# Side-chain replacements in a minibinder for a START domain protein

The starting design is a 64-residue minibinder with three helices and a C-terminal loop. Its target is a START domain-containing protein from unclassified Bacteroidota.

Target: MVVNPAENRWELTDEEDGIKFYVRWVPLNSLTEVRERKVEILAHTSLDKALGLVSDIDKASLWMSGIKRASLLKRDNSNQWYSHVLYGLPWPFNDREMITLCRMNRGAGQSKITISMESVEHPYPQAKGVERLTNYKASWEIVEINQNLVKMTFIALSGDPPAFPRVIQDPVIKRVFMGNMRTLKELLEKG

Starting design: DKKFKKLFKKLMKLIERFIKDRKKNKYKDSKKQKKELSEILSLAYELMDNGGGPFLIILFQDFQ

Predicted complex (target, then binder):
């Protein structure tokens, strides 16, 4: 038995039309590992259009699947805000919700933007029958390649153990990630 | 939607069978495990094509 030396290395597992999907293992503790996922997108769009689409919570349902409701809870300033997202599930499963702290930074020369996102504790009332998700972190990196081409990188990690066997969970999640990113790329490239 | 609920219920039953068979070490031959997995994934993809993708992501704890 070999301890996998690529545990922290990104493995490319799918690619289509300028969209690349990677996975890696991340240890949470000595007994538990979770999957971290990365998507790289080449899109024929501007830096500002890409930022505008992925940072606007009101537009999230246009390209992200599963959203029943999404709203801005609080804006501290132009670079820091809190979002609430409600995810709908079919009966008999409880709906899920997440409160996310988002922070945006623009790099030197204004050709690179990063957005960090993480689930946070928040006093927003939790409705009966809705489960609040925690232990989530994600990031966007958007880099201007030229005036009409950007490279966008999304990385996401849930620190919760998987609810289903990984041989079932991983292919399903990959297909949904790729579908969401395909829709996002299409929206960005549509005029 | 009646079609969606029927497919979803069937998917959950197939997953429960897979977990049960795996625990009982019934997979002496990898062909049986691959066949059960293929049935599960095919049904999951059918659900996604019929609007079920959101539910599968959330249920599998993948948060975007």

All structures and binding outcomes here come from computation, not measurement. Residues numbered above 64 belong to the target, and the rest are the binder's unless marked otherwise.

Binder helices 1 and 2 cover a largely hydrophobic surface including P90, F93, F164, V167 and I168, while D49 forms a salt bridge with R175. Helix 3 lies between the target's loops and its helix bearing V172 and V176. The binder's terminal loop reaches the strand residues M98 and Y136.

Each design is compared with the reference, the best design so far, initially the starting sequence.

## R22I/F55V

R22 in helix 1 grazes P165 and V167, and F55 in helix 3 rests against G88, L89 and P90. What do branched aliphatic replacements do?

Prediction: The pair is predicted to be tolerated, and the reference stays. I22 makes no lasting contact and V55 keeps only P90, suggesting that the ring's wider coverage is dispensable here.

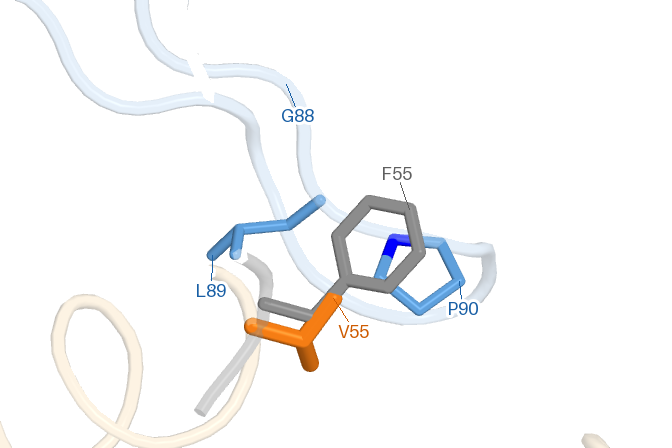
F55V beside target G88, L89 and P90, with the old side chain gray, the new one orange and target residues blue. In every panel, a dashed line is a polar contact in that particular model; only those that persist from model to model count as bonds in the text.

## F4M/Y45T/F55Y/F63Y

F4 in helix 1 has no steady partner, Y45 in helix 2 meets R175, F55 covers G88 to P90, and loop residue F63 touches M98, L133 and Y136. How does changing these aromatics play out?

Prediction: The set is predicted to be damaging. No reliable pose emerges, so contacts cannot explain why.

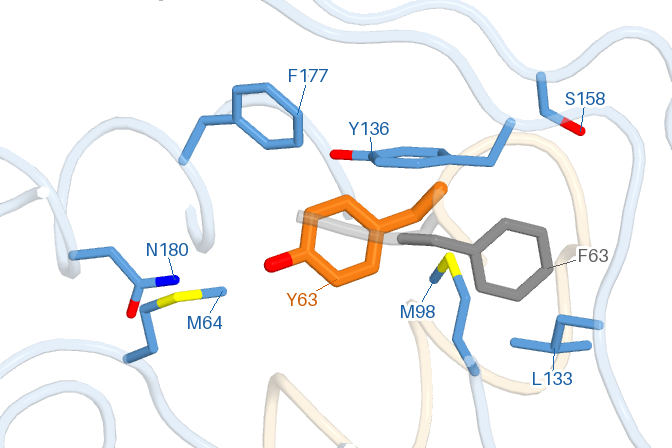
F63Y with target M98, L133 and Y136.

## L41M/I58M/F60L/Q64T

L41 in helix 2 touches P171, and I58 in helix 3 meets Y87, L89 and R96. In the loop, F60 lies against F164 and the target helix, while Q64 hydrogen-bonds to Y136 and N180. What follows from fairly conservative replacements?

Prediction: Together they are predicted to destabilize the complex. The binder's placement is uncertain, and no single replacement can be blamed.

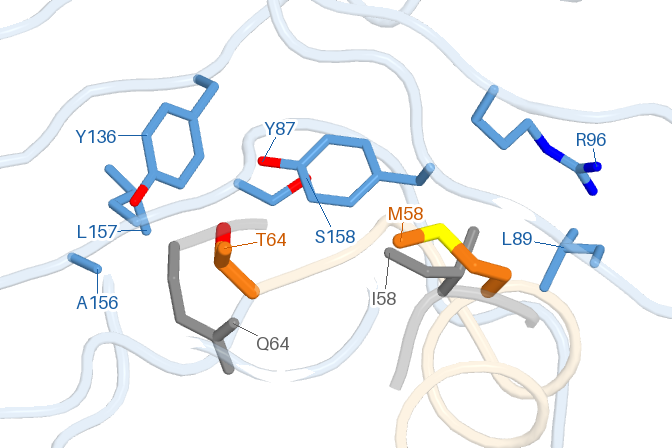
Q64T and I58M, laid onto the earlier pose, near target Y87, L89, R96 and Y136.

## L37F/L41M/I58K/D62S

In helix 2, L37 touches V167 and I168, and L41 touches P171. I58 meets Y87, L89 and R96, and loop residue D62 meets I173. How does this combination fare?

Prediction: It is predicted to be severely damaging and yields no dependable pose. A lysine charge near L89 and the positive R96 could be costly, though its effect is not isolated.

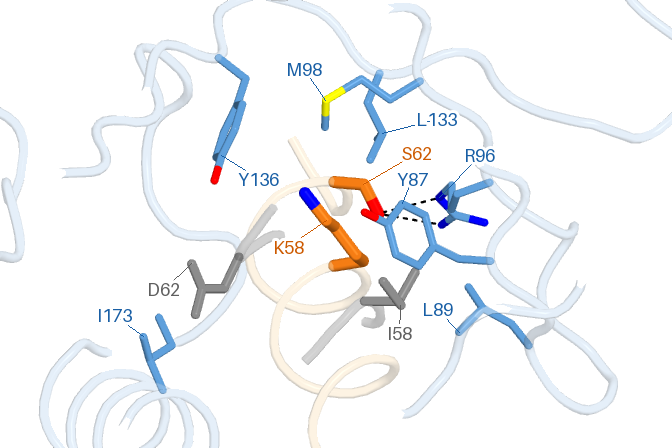
I58K and D62S with target Y87, L89, R96 and I173.

## P54E/F60M

P54 in helix 3 sits on S65 and G66, while F60 contacts F164, I168, Q169, V172 and I173. Do flexible side chains change matters?

Prediction: Essentially no change is predicted, so the reference stands. E54 keeps proline's partners, and M60 retains F164, Q169 and V172. That packing may suffice, even though Q64 loses its backbone bond to Y136.

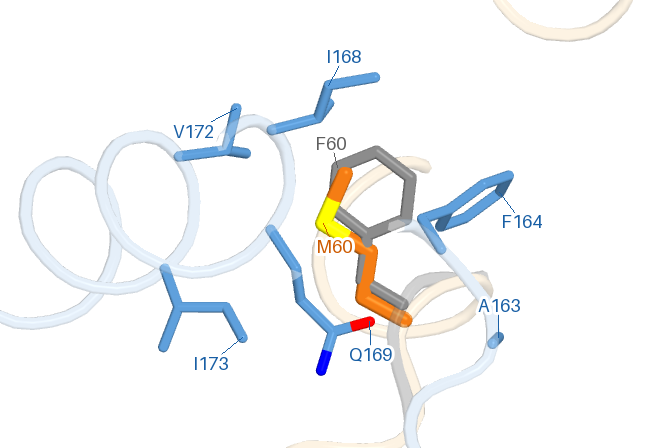
F60M among target F164, I168, Q169, V172 and I173.

## I57Q/L59F/Q61N/F63A

In helix 3, I57 touches V176, and L59 touches F93 and F164. In the loop, Q61 skims the region around D160, and F63 meets M98, L133 and Y136. What happens when polarity and bulk are redistributed?

Prediction: This design is predicted to stabilize the complex and becomes the reference. The pose shifts. Q57 lies against Y87 and L89 with a backbone hydrogen bond to R96, F59 spans F164 and V172, and N61 and A63 make only glancing contacts. Removing the ring at 63 may let the segment resettle, but the credit belongs to the set.

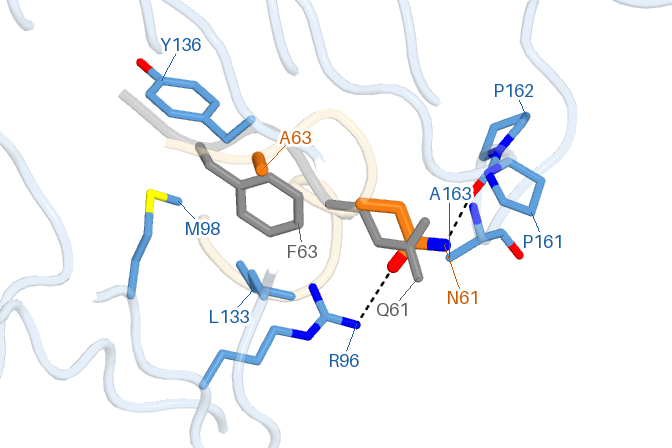
F63A and Q61N near target M98, L133, Y136 and P161 to A163.

## G53A/I58P

G53 in helix 3 brushes G66, and I58 now contacts L89, P90, F93 and F164. What does a more restricted backbone do?

Prediction: The pair is predicted to be damaging. A53 grazes S65, and P58 keeps only L89. New backbone bonds from N61 and D62 apparently do not compensate, and either replacement could be responsible.

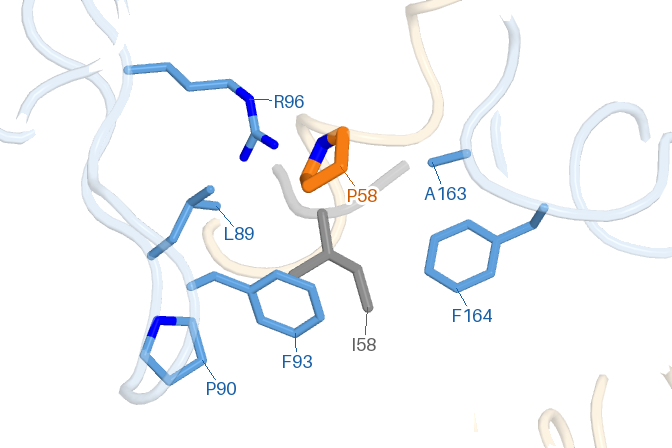
I58P beside target L89, P90, F93 and F164.

## Y45F/F60M

Y45 leans on R175, and F60, in the shifted pose, on F177. What comes of removing a hydroxyl and exchanging a ring for a thioether?

Prediction: These replacements are predicted to stabilize the complex greatly, and both enter the reference. F45 contacts P171, V172 and R175, while M60 reaches I173, V176 and F177. Backbone hydrogen bonds also form from I58 to R96 and from F59 to Q169. A less polar ring and a pliable methionine plausibly fit the target helix more closely, although their shares are unknown.

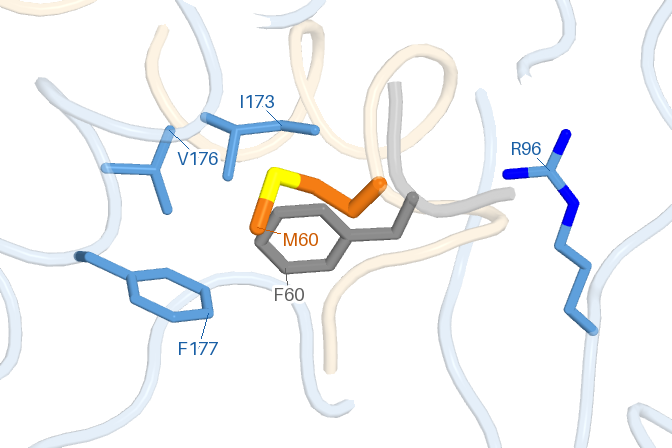
F60M with target I173, V176 and F177.

## F59T/Q64T

F59 contacts F164, Q169 and V172. The terminal Q64 hydrogen-bonds to Y87 and, through its backbone, to Y136. How does threonine serve at both sites?

Prediction: The design is predicted to be highly damaging. Both threonines touch the target only faintly, and the backbone bonds from Q57 and I58 to R96 disappear. Threonine is probably too short to supply the ring's packing or glutamine's reach.

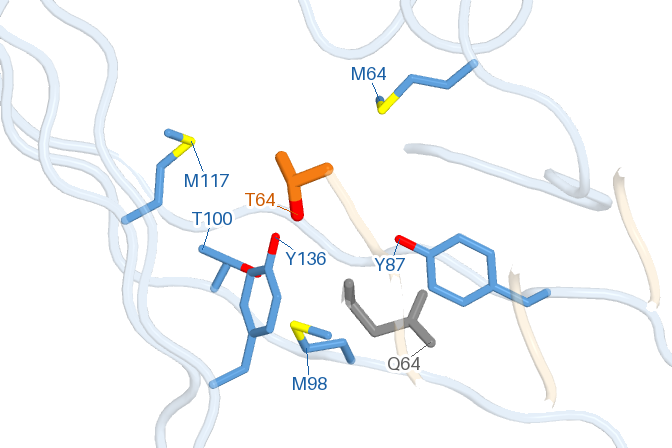
Q64T near target Y87, M98 and Y136, with the old binder laid onto the new pose.

## N61G/D62G

N61 now hydrogen-bonds to Q169 and the backbone of P161 and A163. D62 forms a salt bridge with R166 and bonds to target R37 and Q169, but lies near the like-charged D170. What if both loop side chains go?

Prediction: Their removal is predicted to destabilize the complex. The glycines make only slight contact, and A63 loses target R37 and F177. Lost polar bonds and a looser loop are both plausible causes.

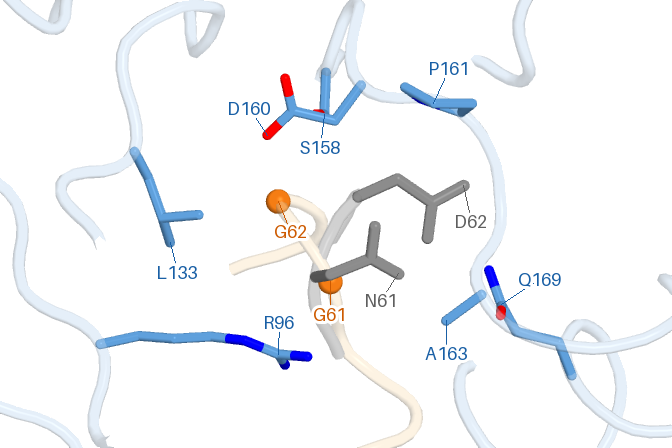
D62G and N61G near target D160, P161, A163 and Q169.

## F55Y/I58P

In helix 3, F55 rests on P90, while I58 contacts L89, F93 and F164 and bonds to R96 through its backbone. What do tyrosine and proline bring?

Prediction: The pair is predicted to be advantageous and is carried into the reference. Y55 stays on P90, and P58 keeps isoleucine's contacts while adding P90. Elsewhere, M12 gains F164, M48 gains G179 and P54 gains G66. Proline packed less widely in G53A/I58P, so its fit seems to depend on the surrounding sequence.

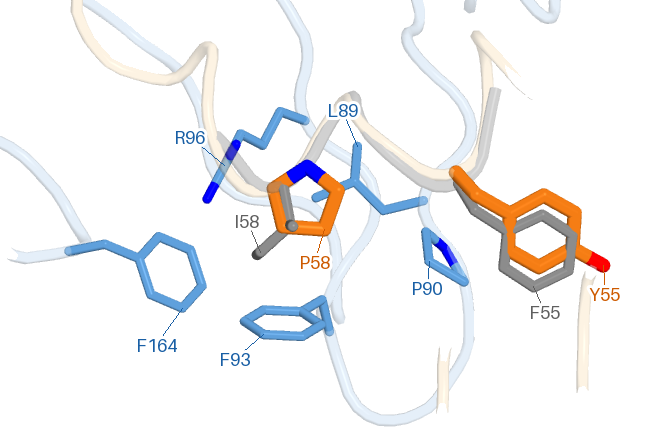
I58P and F55Y with target L89, P90, F93, R96 and F164.

## I15V/D62G

I15 in helix 1 touches F164 and I168, and D62 engages target R37, D160, R166 and Q169. Does trimming both matter?

Prediction: The replacements are predicted to be tolerated, leaving the reference unchanged. V15 keeps the same partners, while G62 gives up aspartate's bonds. Relief of repulsion from D170 may offset that loss.

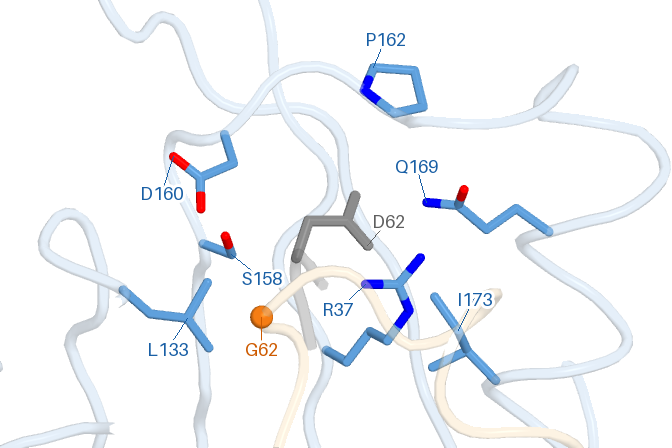
D62G near target R37, D160 and Q169.

## F18Y/D62G

F18 in helix 1 lies on V167 and I168, and D62 has the same polar partners as before. How does glycine fare alongside an added hydroxyl?

Prediction: A neutral effect is predicted, and neither replacement is kept. Y18 adds P165, and G62 again only brushes the target. These D62G designs suggest that N61G/D62G suffered from losing N61, or from having adjacent glycines.

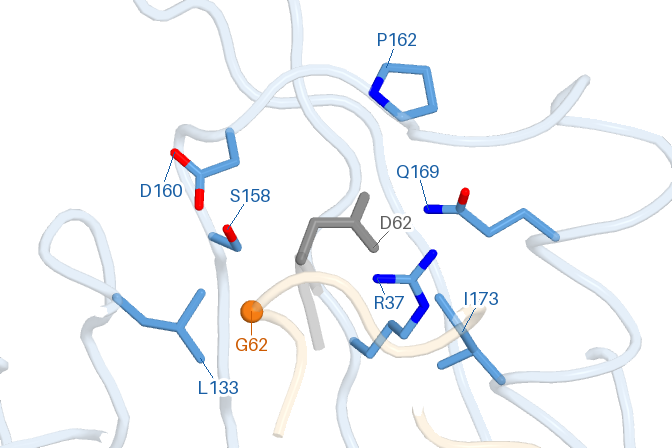
D62G with target R37, S158, D160 and Q169.

## R22L/P54E

R22 skims P165 and V167, and P54 rests on G66. What results from removing a positive charge and adding a negative one?

Prediction: This design is predicted to be tolerated, and the reference holds. L22 has no stable partner, and E54 only grazes the nearby target loops. Both positions appear peripheral.

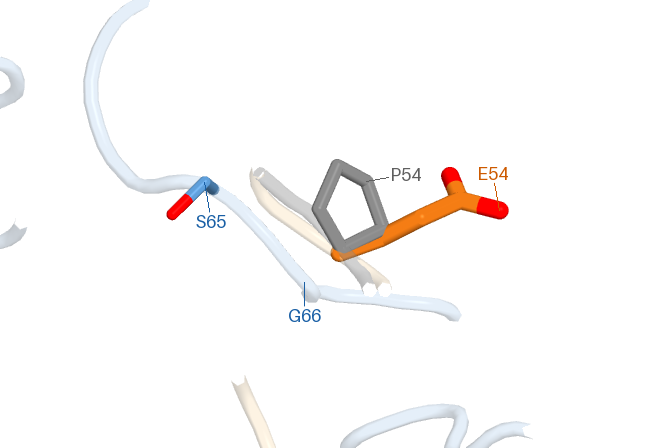
P54E beside target S65 and G66.

## Y55I/L56I

Y55 covers P90, and its helix 3 neighbor L56 contacts V172 and V176. How do isoleucines compare?

Prediction: They are predicted to destabilize the complex strongly. I55 scarcely reaches P90, I56 trades V172 for S65, and Q57 loses its bond to S65 while gaining contact with R96. Since valine at 55 was tolerated earlier, altered branching at 56 is a reasonable suspect, though the pose has since changed.

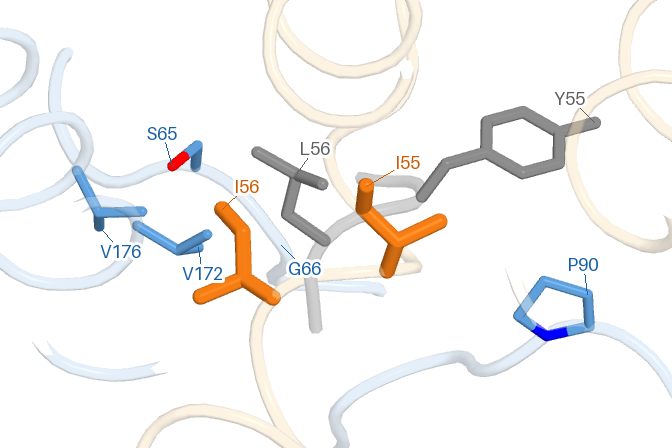
L56I and Y55I with target S65, P90, V172 and V176.

## Q57Y/P58Q

Q57 hydrogen-bonds to the S65 backbone and touches G66, Y87 and L89. P58 nestles among L89, P90, F93 and F164. What if 57 becomes aromatic and 58 polar?

Prediction: The change is predicted to be very damaging. The binder shifts, with Y57 moving to I173, V176 and F177, and Q58 to Y87. The likely cost is losing both a polar anchor and a compact hydrophobic fit.

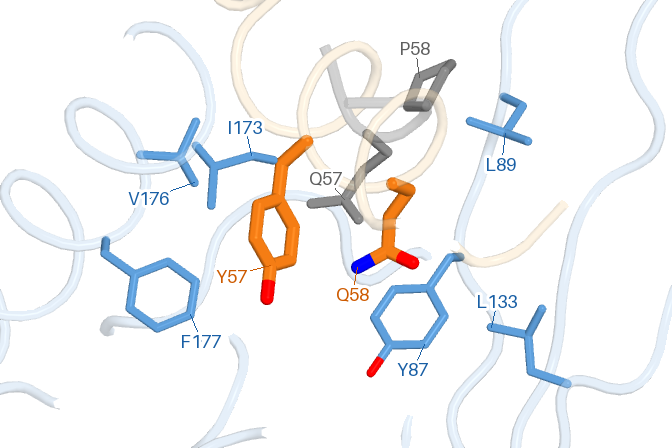
P58Q and Q57Y near target Y87, L89, V176 and F177, with the old binder laid onto the new pose.

## I40Y/M60V

I40 in helix 2 touches I168, and M60 spans I173, V176 and F177. What does enlarging one and shortening the other do?

Prediction: The pair is predicted to destabilize the complex severely. Y40 bonds to the I168 backbone and reaches V172, but L37 loses I168, and V60 exchanges F177 for V172. Crowding by tyrosine, valine's short reach, or both may be responsible.

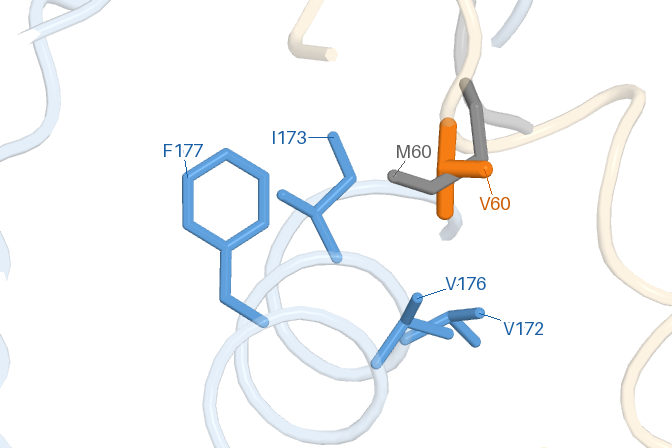
M60V with target V172, I173, V176 and F177.

## A44L/Q57T

A44 in helix 2 lightly contacts V172, while Q57 links S65, Y87, L89 and R96. How do a larger hydrophobe and a shorter polar residue fare?

Prediction: They are predicted to be strongly damaging. Without a trustworthy pose, crowding at 44 and lost reach at 57 remain conjectures.

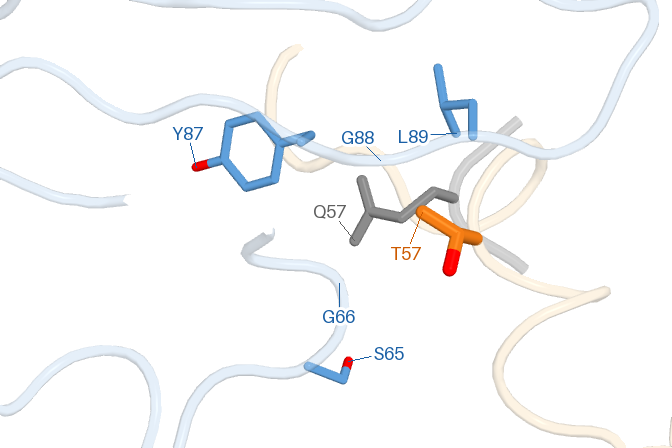
Q57T beside target S65, G66, Y87 and L89.

## What the target wants from a binder

The best design carries Y45F/F55Y/I57Q/I58P/L59F/F60M/Q61N/F63A. It is predicted to form a far more stable complex than the starting design, with a confidently modelled interface.

Final design: DKKFKKLFKKLMKLIERFIKDRKKNKYKDSKKQKKELSEILSLAFELMDNGGGPYLQPFMNDAQ

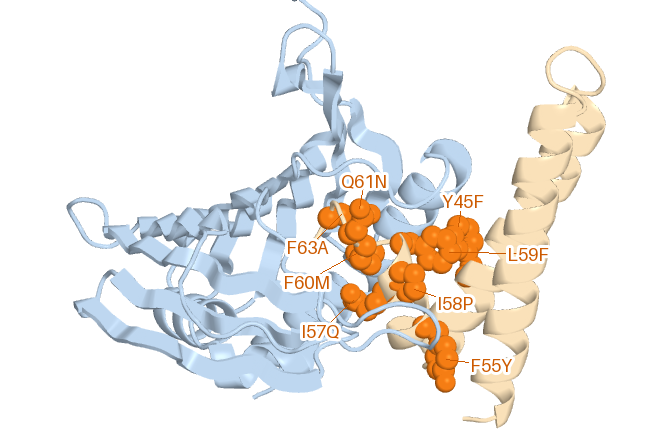
The final complex, with the target pale blue, the binder pale orange and side chains that differ from the start as orange spheres.

The predictions favor broad hydrophobic coverage of the target helix and neighboring loops. F8, M12, I15, F18, L37 and I40 cover the surface from P90 and F93 to I168. The preferred combination adds phenylalanine at 45 and 59, tyrosine at 55, leucine at 56, proline at 58 and a methionine at 60 long enough to reach F177.

They also favor amide side chains as polar anchors: Q57 for the S65 backbone, N61 for P161, A163 and Q169, and Q64 for Y87. Positions 22, 54 and 62 appear permissive, and 15 and 18 accept conservative replacements.

The predictions disfavor combinations that put short, beta-branched residues at 56, 57, 59, 60 or 64, lysine or glutamine at 58, extra bulk at 40 or 44, or glycines at both 61 and 62. Because replacements came in groups, each preference is an inference that may depend on its neighbors and the pose.